The nanobody in this exercise covers a helical face of an archaeal SpoVT-AbrB domain-containing protein, along with the strands and loops beside it. All the structures and binding effects described here come from prediction, and none has been measured.

Target sequence: MVGENISSVDTKGRVLIPQGLRDALSLKAGERVILELDTATKTIHLSPSHEKKLLRLQIMLDDKPGSLASAATSLAEMGVDLVNTHSHSSDRGEKAVWTVDCNPGKATVQDIKANLGKVWAKLLSAEWE

Starting nanobody: QVQLVESGGGLVQAGASLRLSCAASGSLSYSGFAFMGWYRQAPGKQRELVAAINVGSDSTNYADSVKGRFTISRDRAKNMVYLQMNSLKPEDTAVYYCNFVAYGFRRRGLSWGQGTQVTVSS

In silico complex, binder last:
Amino acid sequence: MVGENISSVDTKGRVLIPQGLRDALSLKAGERVILELDTATKTIHLSPSHEKKLLRLQIMLDDKPGSLASAATSLAEMGVDLVNTHSHSSDRGEKAVWTVDCNPGKATVQDIKANLGKVWAKLLSAEWE
Amino acid sequence: QVQLVESGGGLVQAGASLRLSCAASGSLSYSGFAFMGWYRQAPGKQRELVAAINVGSDSTNYADSVKGRFTISRDRAKNMVYLQMNSLKPEDTAVYYCNFVAYGFRRRGLSWGQGTQVTVSS
């Protein structure tokens, strides 16, 4: 069983995905993948990106305490799944912009805007990618 | 699934103290971020954040209305979260809910406790 589904990282950081795994995912040459680090297990999860369109949200977090926790709770209650997250603090003592790529499930952009507003977070933009 | 059970609510006089406890069970593992926290809801009002603690960093945040009076803390070994409420006011009367929210790879975690009533009489 040695060597089965084993691949090396080369000097450019590339790794071959074995053909059997590509076939199992129906992953073809040129198709894009989403890579996510699972820091708890120290593993990287790889998924085909073409399975779902993602909605990119830019959310301004109010300077009120706990606004990230409140925004995350609001999104989770609506059934919004986050695929990628990028948090950028713009400067000291000012509002931050939280950028997420998500699967909104059944939530509409209007639902997201309205519910974030209830926790003093502002939806700046929502774009399908 | 994370399950949350609150305790420690009750009827007290203005100026008194209470300590709420929240026992968490189940997996708290996450690959992104997670918060535990306390929300409250008074009759006819919208649920509001009282205090939150970042599970990874233990950083804390408080609503302005409770800052200086309430303290959130946790015991990692026992999977407990506490809310120490000092100098209670009638305006603090509400059902208090423990909350867990987490996001990570392919995971969305959201749990609420059943709530514990806090009533502060004048």

Residues are numbered sequentially along each chain, not by an antibody scheme. At the outset, the binder's F33 and F35 (CDR1) lie on a hydrophobic patch formed by target L68, A69, A72 and W98. CDR3 stretches from the helix at target A76 to the strands around E36, while framework R47 and W112 engage target E77. Each mutant is made from the best design so far, the incumbent, and compared with it.

What happens when F35W in CDR1 is combined with G104K in CDR3? The mutant is a poorer predicted binder, so the starting design stays. F35 rests against target L68 and A69, whereas the larger tryptophan keeps only A69. The new lysine just grazes target E36 and D38, without forming a salt bridge, and binder Y103 loses touch with target A72. The effects of the two mutations cannot be separated here.

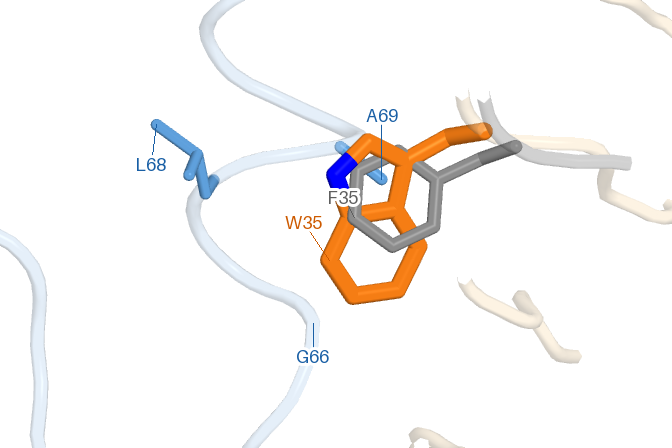
F35W near target G66, L68 and A69, with the old side chain in gray, the new one in orange and target residues in blue. Throughout, dashed lines are the polar contacts of just the one model drawn; the description keeps to bonds found in a majority of the models.

How does the binder fare with N61G in CDR2 and F105S in CDR3? The pair is favored by the calculation and becomes the incumbent. Both mutations reduce direct contact: position 61 now only brushes target P65 and G66, and position 105 gives up target H45 and scarcely reaches E36. However, binder Y39 now meets target T73, and binder L49 and A63 meet target W120. Less bulk may let the framework settle closer, though neither mutation can be credited alone.

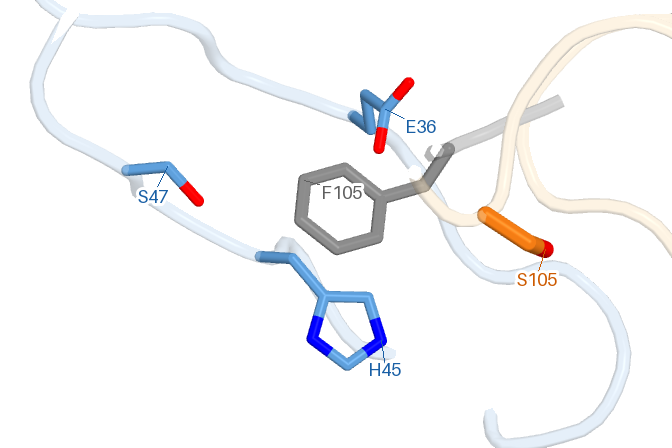
F105S beside target E36, H45 and S47.

What does Y103H do in CDR3? The predicted effect is neutral, and tyrosine stays. Y103 lies against target A72, A76 and L82 and hydrogen-bonds to the backbone of A76 and V80. Histidine, also a polar aromatic residue, keeps that packing, adds L75 and bonds to the A72 backbone instead. New hydrogen bonds elsewhere may be offset by the loss of the framework's contacts with target W120.

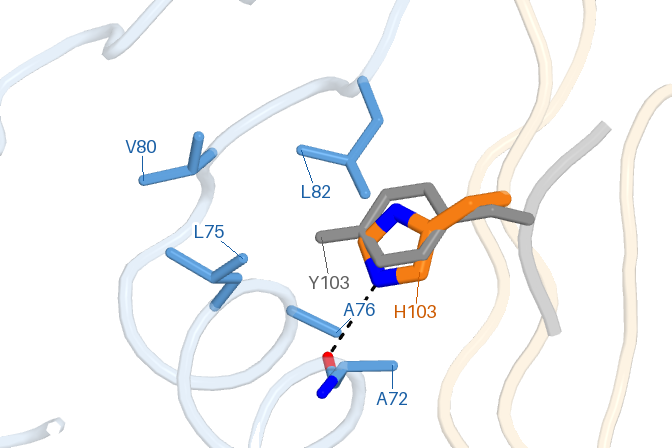
Y103H among target A72, L75, A76, V80 and L82.

Does T60R in CDR2 make a difference? Affinity is expected to stay about the same, and the mutation is dropped. Threonine and arginine both merely skim target P65, so the added charge finds no partner. Binder R106 gains contact with target E36, to no evident benefit.

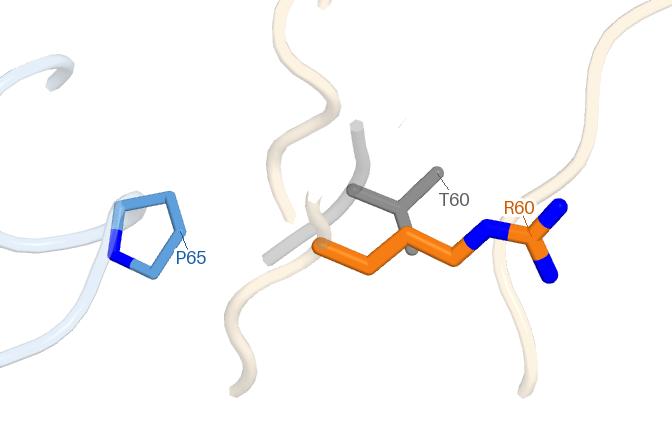
T60R near target P65.

What about an acid in CDR3, G104D? The calculation has no preference, so the incumbent stands. Glycine has no lasting contact with the target, and aspartate only brushes target L82. A salt bridge appears between binder R106 and target E36, but exposed ion pairs often gain little over their interactions with water.

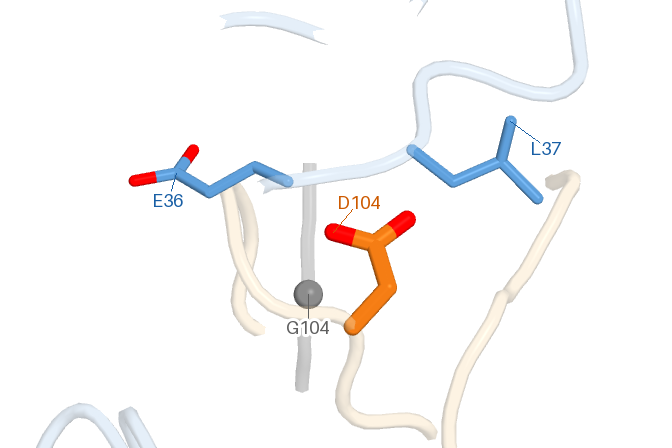
G104D near target E36 and L37.

How does Y103E compare? It is an equally good predicted binder and is not retained. Glutamate leaves the tyrosine's site by the helix and lies along target L82 through T85, hydrogen-bonding to the backbone and side chain of T85. CDR1 gains hydrogen bonds to target L37, D38 and T39, while the framework loses W120. One set of interactions seems to have been traded for another of similar worth.

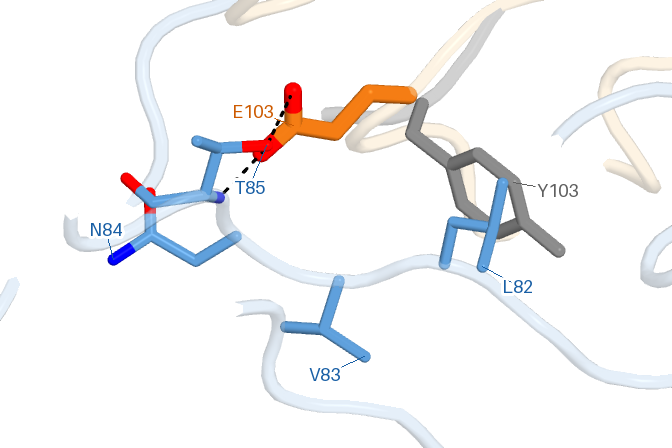
Y103E beside target L82, V83, N84 and T85, with the old binder superimposed on the new pose.

What follows from R108L in CDR3? It is expected to enhance affinity, and this mutant takes over as incumbent. Arginine touches target A76 and G79 and forms a salt bridge with D81. Leucine gives up that bridge and nestles among target A72, L75, A76 and L82. Binder Y103 moves away from A72, reaching target T85 and hydrogen-bonding to the V83 backbone, and binder N99 bonds to target T73. The likely lesson is that a branched hydrocarbon suits this nonpolar pocket, leaving the tyrosine to serve the neighboring strand.

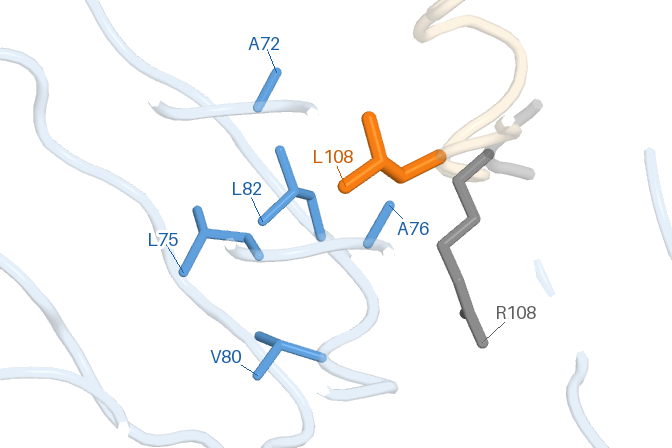
R108L among target A72, L75, A76, V80 and L82, with the old binder superimposed on the new pose.

What does G104K do on its own? The predicted effect is negligible, so glycine stays. Lysine makes only glancing contact with target E36, where glycine has no steady partner. Neither charge tried at this CDR3 position has mattered, probably because the side chain hardly engages the target.

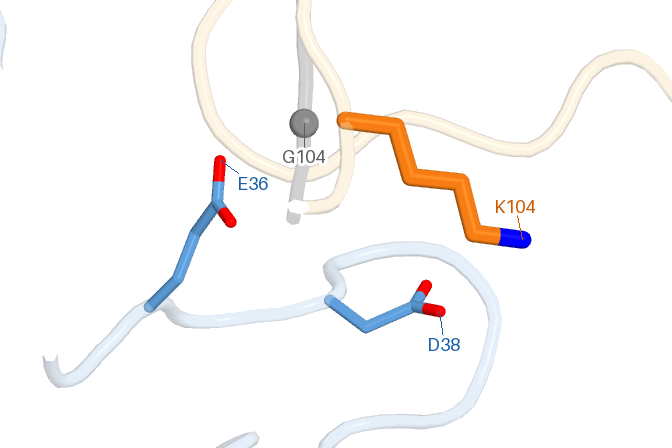
G104K near target E36 and D38, with the old binder superimposed on the new pose.

How do F35L in CDR1 and Y103V in CDR3 perform together? They are strongly disfavored by the calculation, and both are discarded. Leucine still meets target L68 and A69, and valine still meets L82 and T85, but the tyrosine's hydrogen bond to the V83 backbone is gone. The binder also repositions, separating its F33 from target A72, L49 from W120 and L108 from L75. The smaller side chains may brace the interface less well, though the cost cannot be assigned to either one.

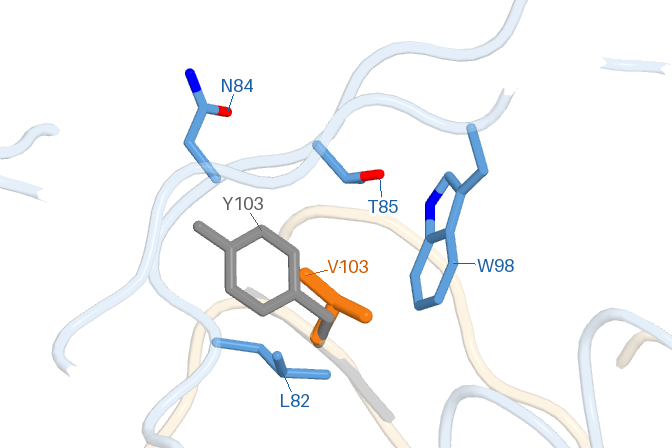
Y103V near target L82, N84, T85 and W98, with the old binder superimposed on the new pose.

Does S31G in CDR1 matter? Affinity is expected to be essentially unchanged, and serine stays. It has no persistent target contact, and glycine comes only fleetingly near target L37, D38 and T39. This position appears to be peripheral.

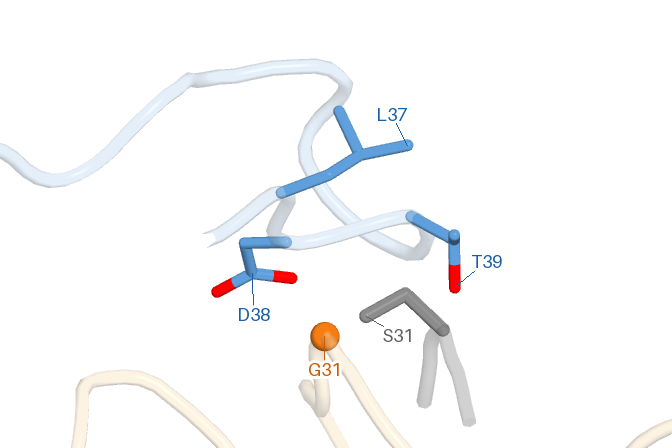
S31G near target L37, D38 and T39.

What comes of placing isoleucines in CDR2 and CDR3, G61I and R106I? The predicted effect is strongly negative, leaving the incumbent in place. I61 presses against target P65 and G66, which glycine only brushes. R106 lies against target V83, whereas its replacement hardly reaches the target, near E36. Binder R107 gains a salt bridge with target D81, evidently not enough to compensate. Either crowding at 61 or lost reach at 106 could be responsible.

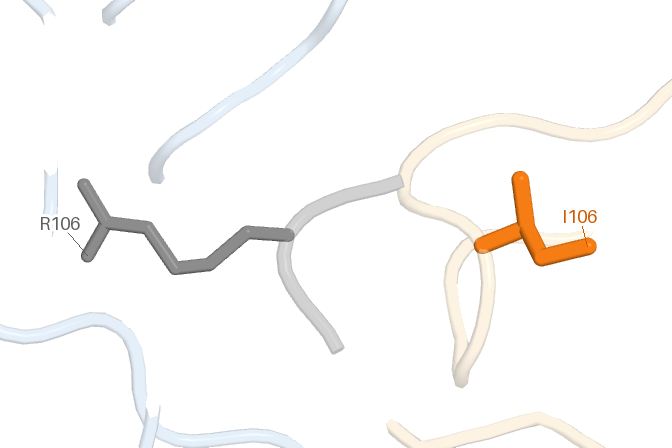
R106I, with the old binder superimposed on the new pose and no target residue close enough to be drawn.

What is the effect of a large ring in CDR2, T60W? The mutant is neither a better nor a poorer predicted binder, and it is set aside. Like threonine and arginine, tryptophan only skims target P65. Size seems to matter little where so little surface is within reach.

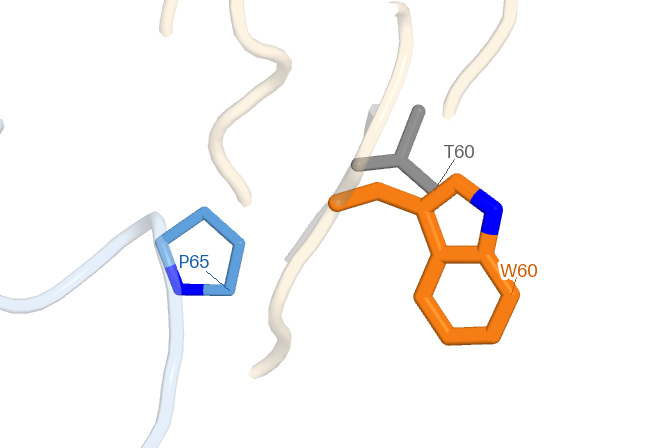
T60W near target P65.

How does F35W fare alone on the present incumbent? It is favored by the calculation and is carried forward. This CDR1 side chain trades target L68 for P65 and G66 while keeping A69, plausibly because the broad indole can lie across the loop leading into the helix. Binder L49 gains target S70, and R106 gains target I34 and E36. The earlier tryptophan mutant, which carried K104 and still had N61, F105 and R108, did not make these loop contacts, so the benefit seems to depend on context.

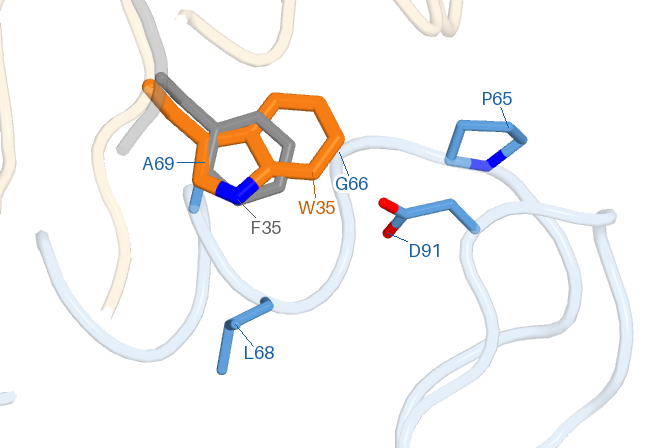
F35W near target P65, G66, L68, A69 and D91.

What happens with G61P in CDR2 and Y103Q in CDR3? The pair is expected to reduce affinity sharply and is not kept. Proline sits against target P65 and G66, the binder moves, and its W35 loses both of those residues. Glutamine preserves the hydrogen bond to the target V83 backbone but lacks the ring's contacts with L82 and T85. Proline may be displacing the tryptophan, although either mutation could contribute.

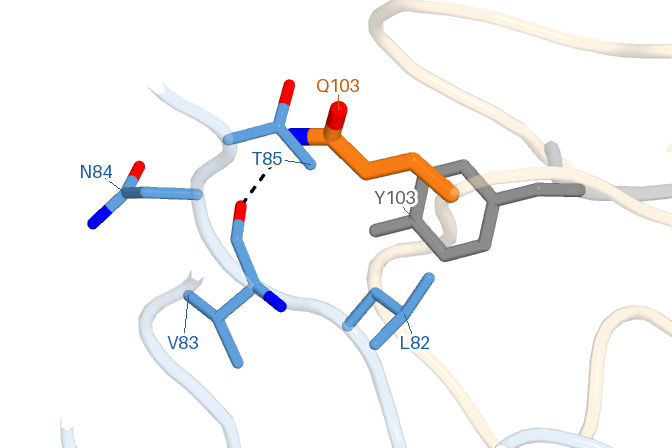
Y103Q beside target L82, V83, N84 and T85.

What about G61N in CDR2 together with a charge reversal in CDR3, R106E? This is a much poorer predicted binder, so the incumbent holds. Asparagine settles on target P65 and G66. R106 lies along target I34 and E36, with its backbone hydrogen-bonded to E36, whereas glutamate contacts V83 instead, perhaps repelled by the acidic E36. Binder Y39 and L49 lose their packing against the target, and binder K67 comes close to the like-charged target K64.

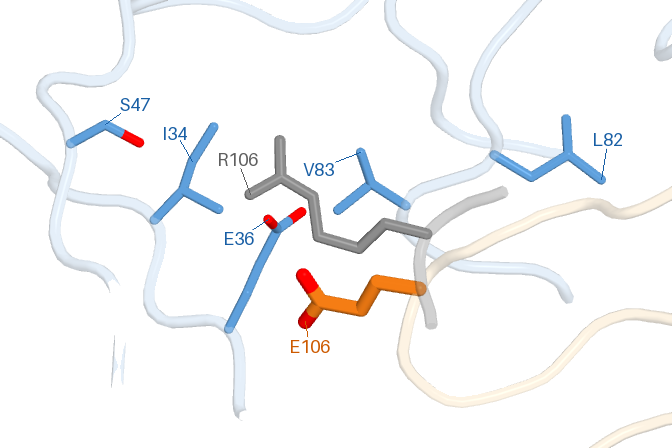
R106E near target I34, E36, S47, L82 and V83.

And what does G61N do by itself? The predicted effect is strongly negative, and glycine is retained. Asparagine adds contact with target P65 and G66 and even hydrogen-bonds to the G66 backbone. Yet binder W35 loses those same residues, and binder Y39 loses its packing against target T73. A side chain here probably prevents a close approach, which also fits the isoleucine and proline mutants. Since G61N alone causes a large predicted loss, the previous mutant says little about R106E.

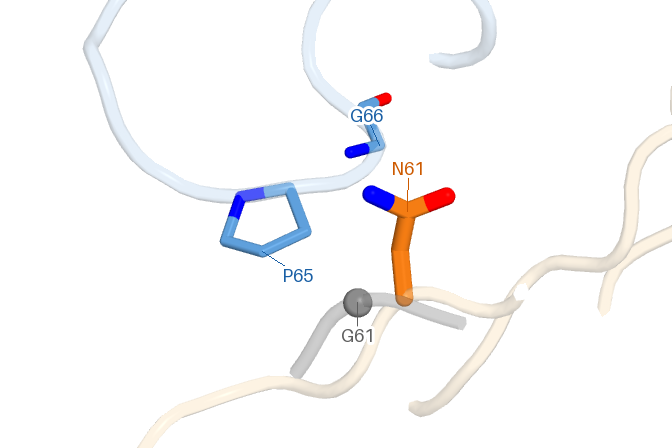
G61N beside target P65 and G66.

The best design overall carries F35W, N61G, F105S and R108L. It is a far better predicted binder than the starting nanobody, and its interface is modelled with confidence.

Final sequence: QVQLVESGGGLVQAGASLRLSCAASGSLSYSGFAWMGWYRQAPGKQRELVAAINVGSDSTGYADSVKGRFTISRDRAKNMVYLQMNSLKPEDTAVYYCNFVAYGSRRLGLSWGQGTQVTVSS

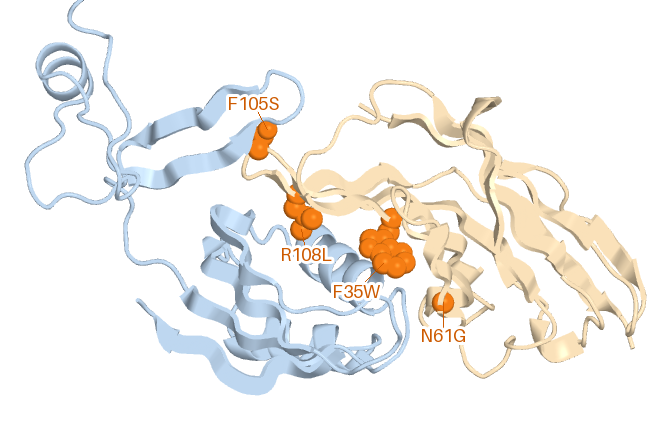
The final complex, with the target in pale blue, the binder in pale orange and the side chains that differ from the start as orange spheres.

The predictions favor a close, largely hydrophobic fit along the target's helix. Binder position 108 does better with leucine in the pocket of target A72, L75, A76 and L82 than with a salt-bridging arginine. At 35, tryptophan over target P65, G66 and A69 is preferred in the setting that includes glycine at 61. Binder F33, V101 and L110 extend the nonpolar cover, while Y39 and N99 hydrogen-bond to target T73 and R47 and W112 hold target E77, though none of these was varied.

Along the target's strands, the model pairs binder Y103 with L82, V83 and T85, and the backbone of S105 and R106 with E36. Histidine and glutamate at 103 are tolerated before L108 is introduced, while the other replacements at 103, and all those at 105 and 106, are judged only in pairs. The changes tried at 31, 60 and 104 offer no predicted gain. Above all, the calculations argue against a side chain at 61, where added local contact appears to cost the fit of the surrounding interface.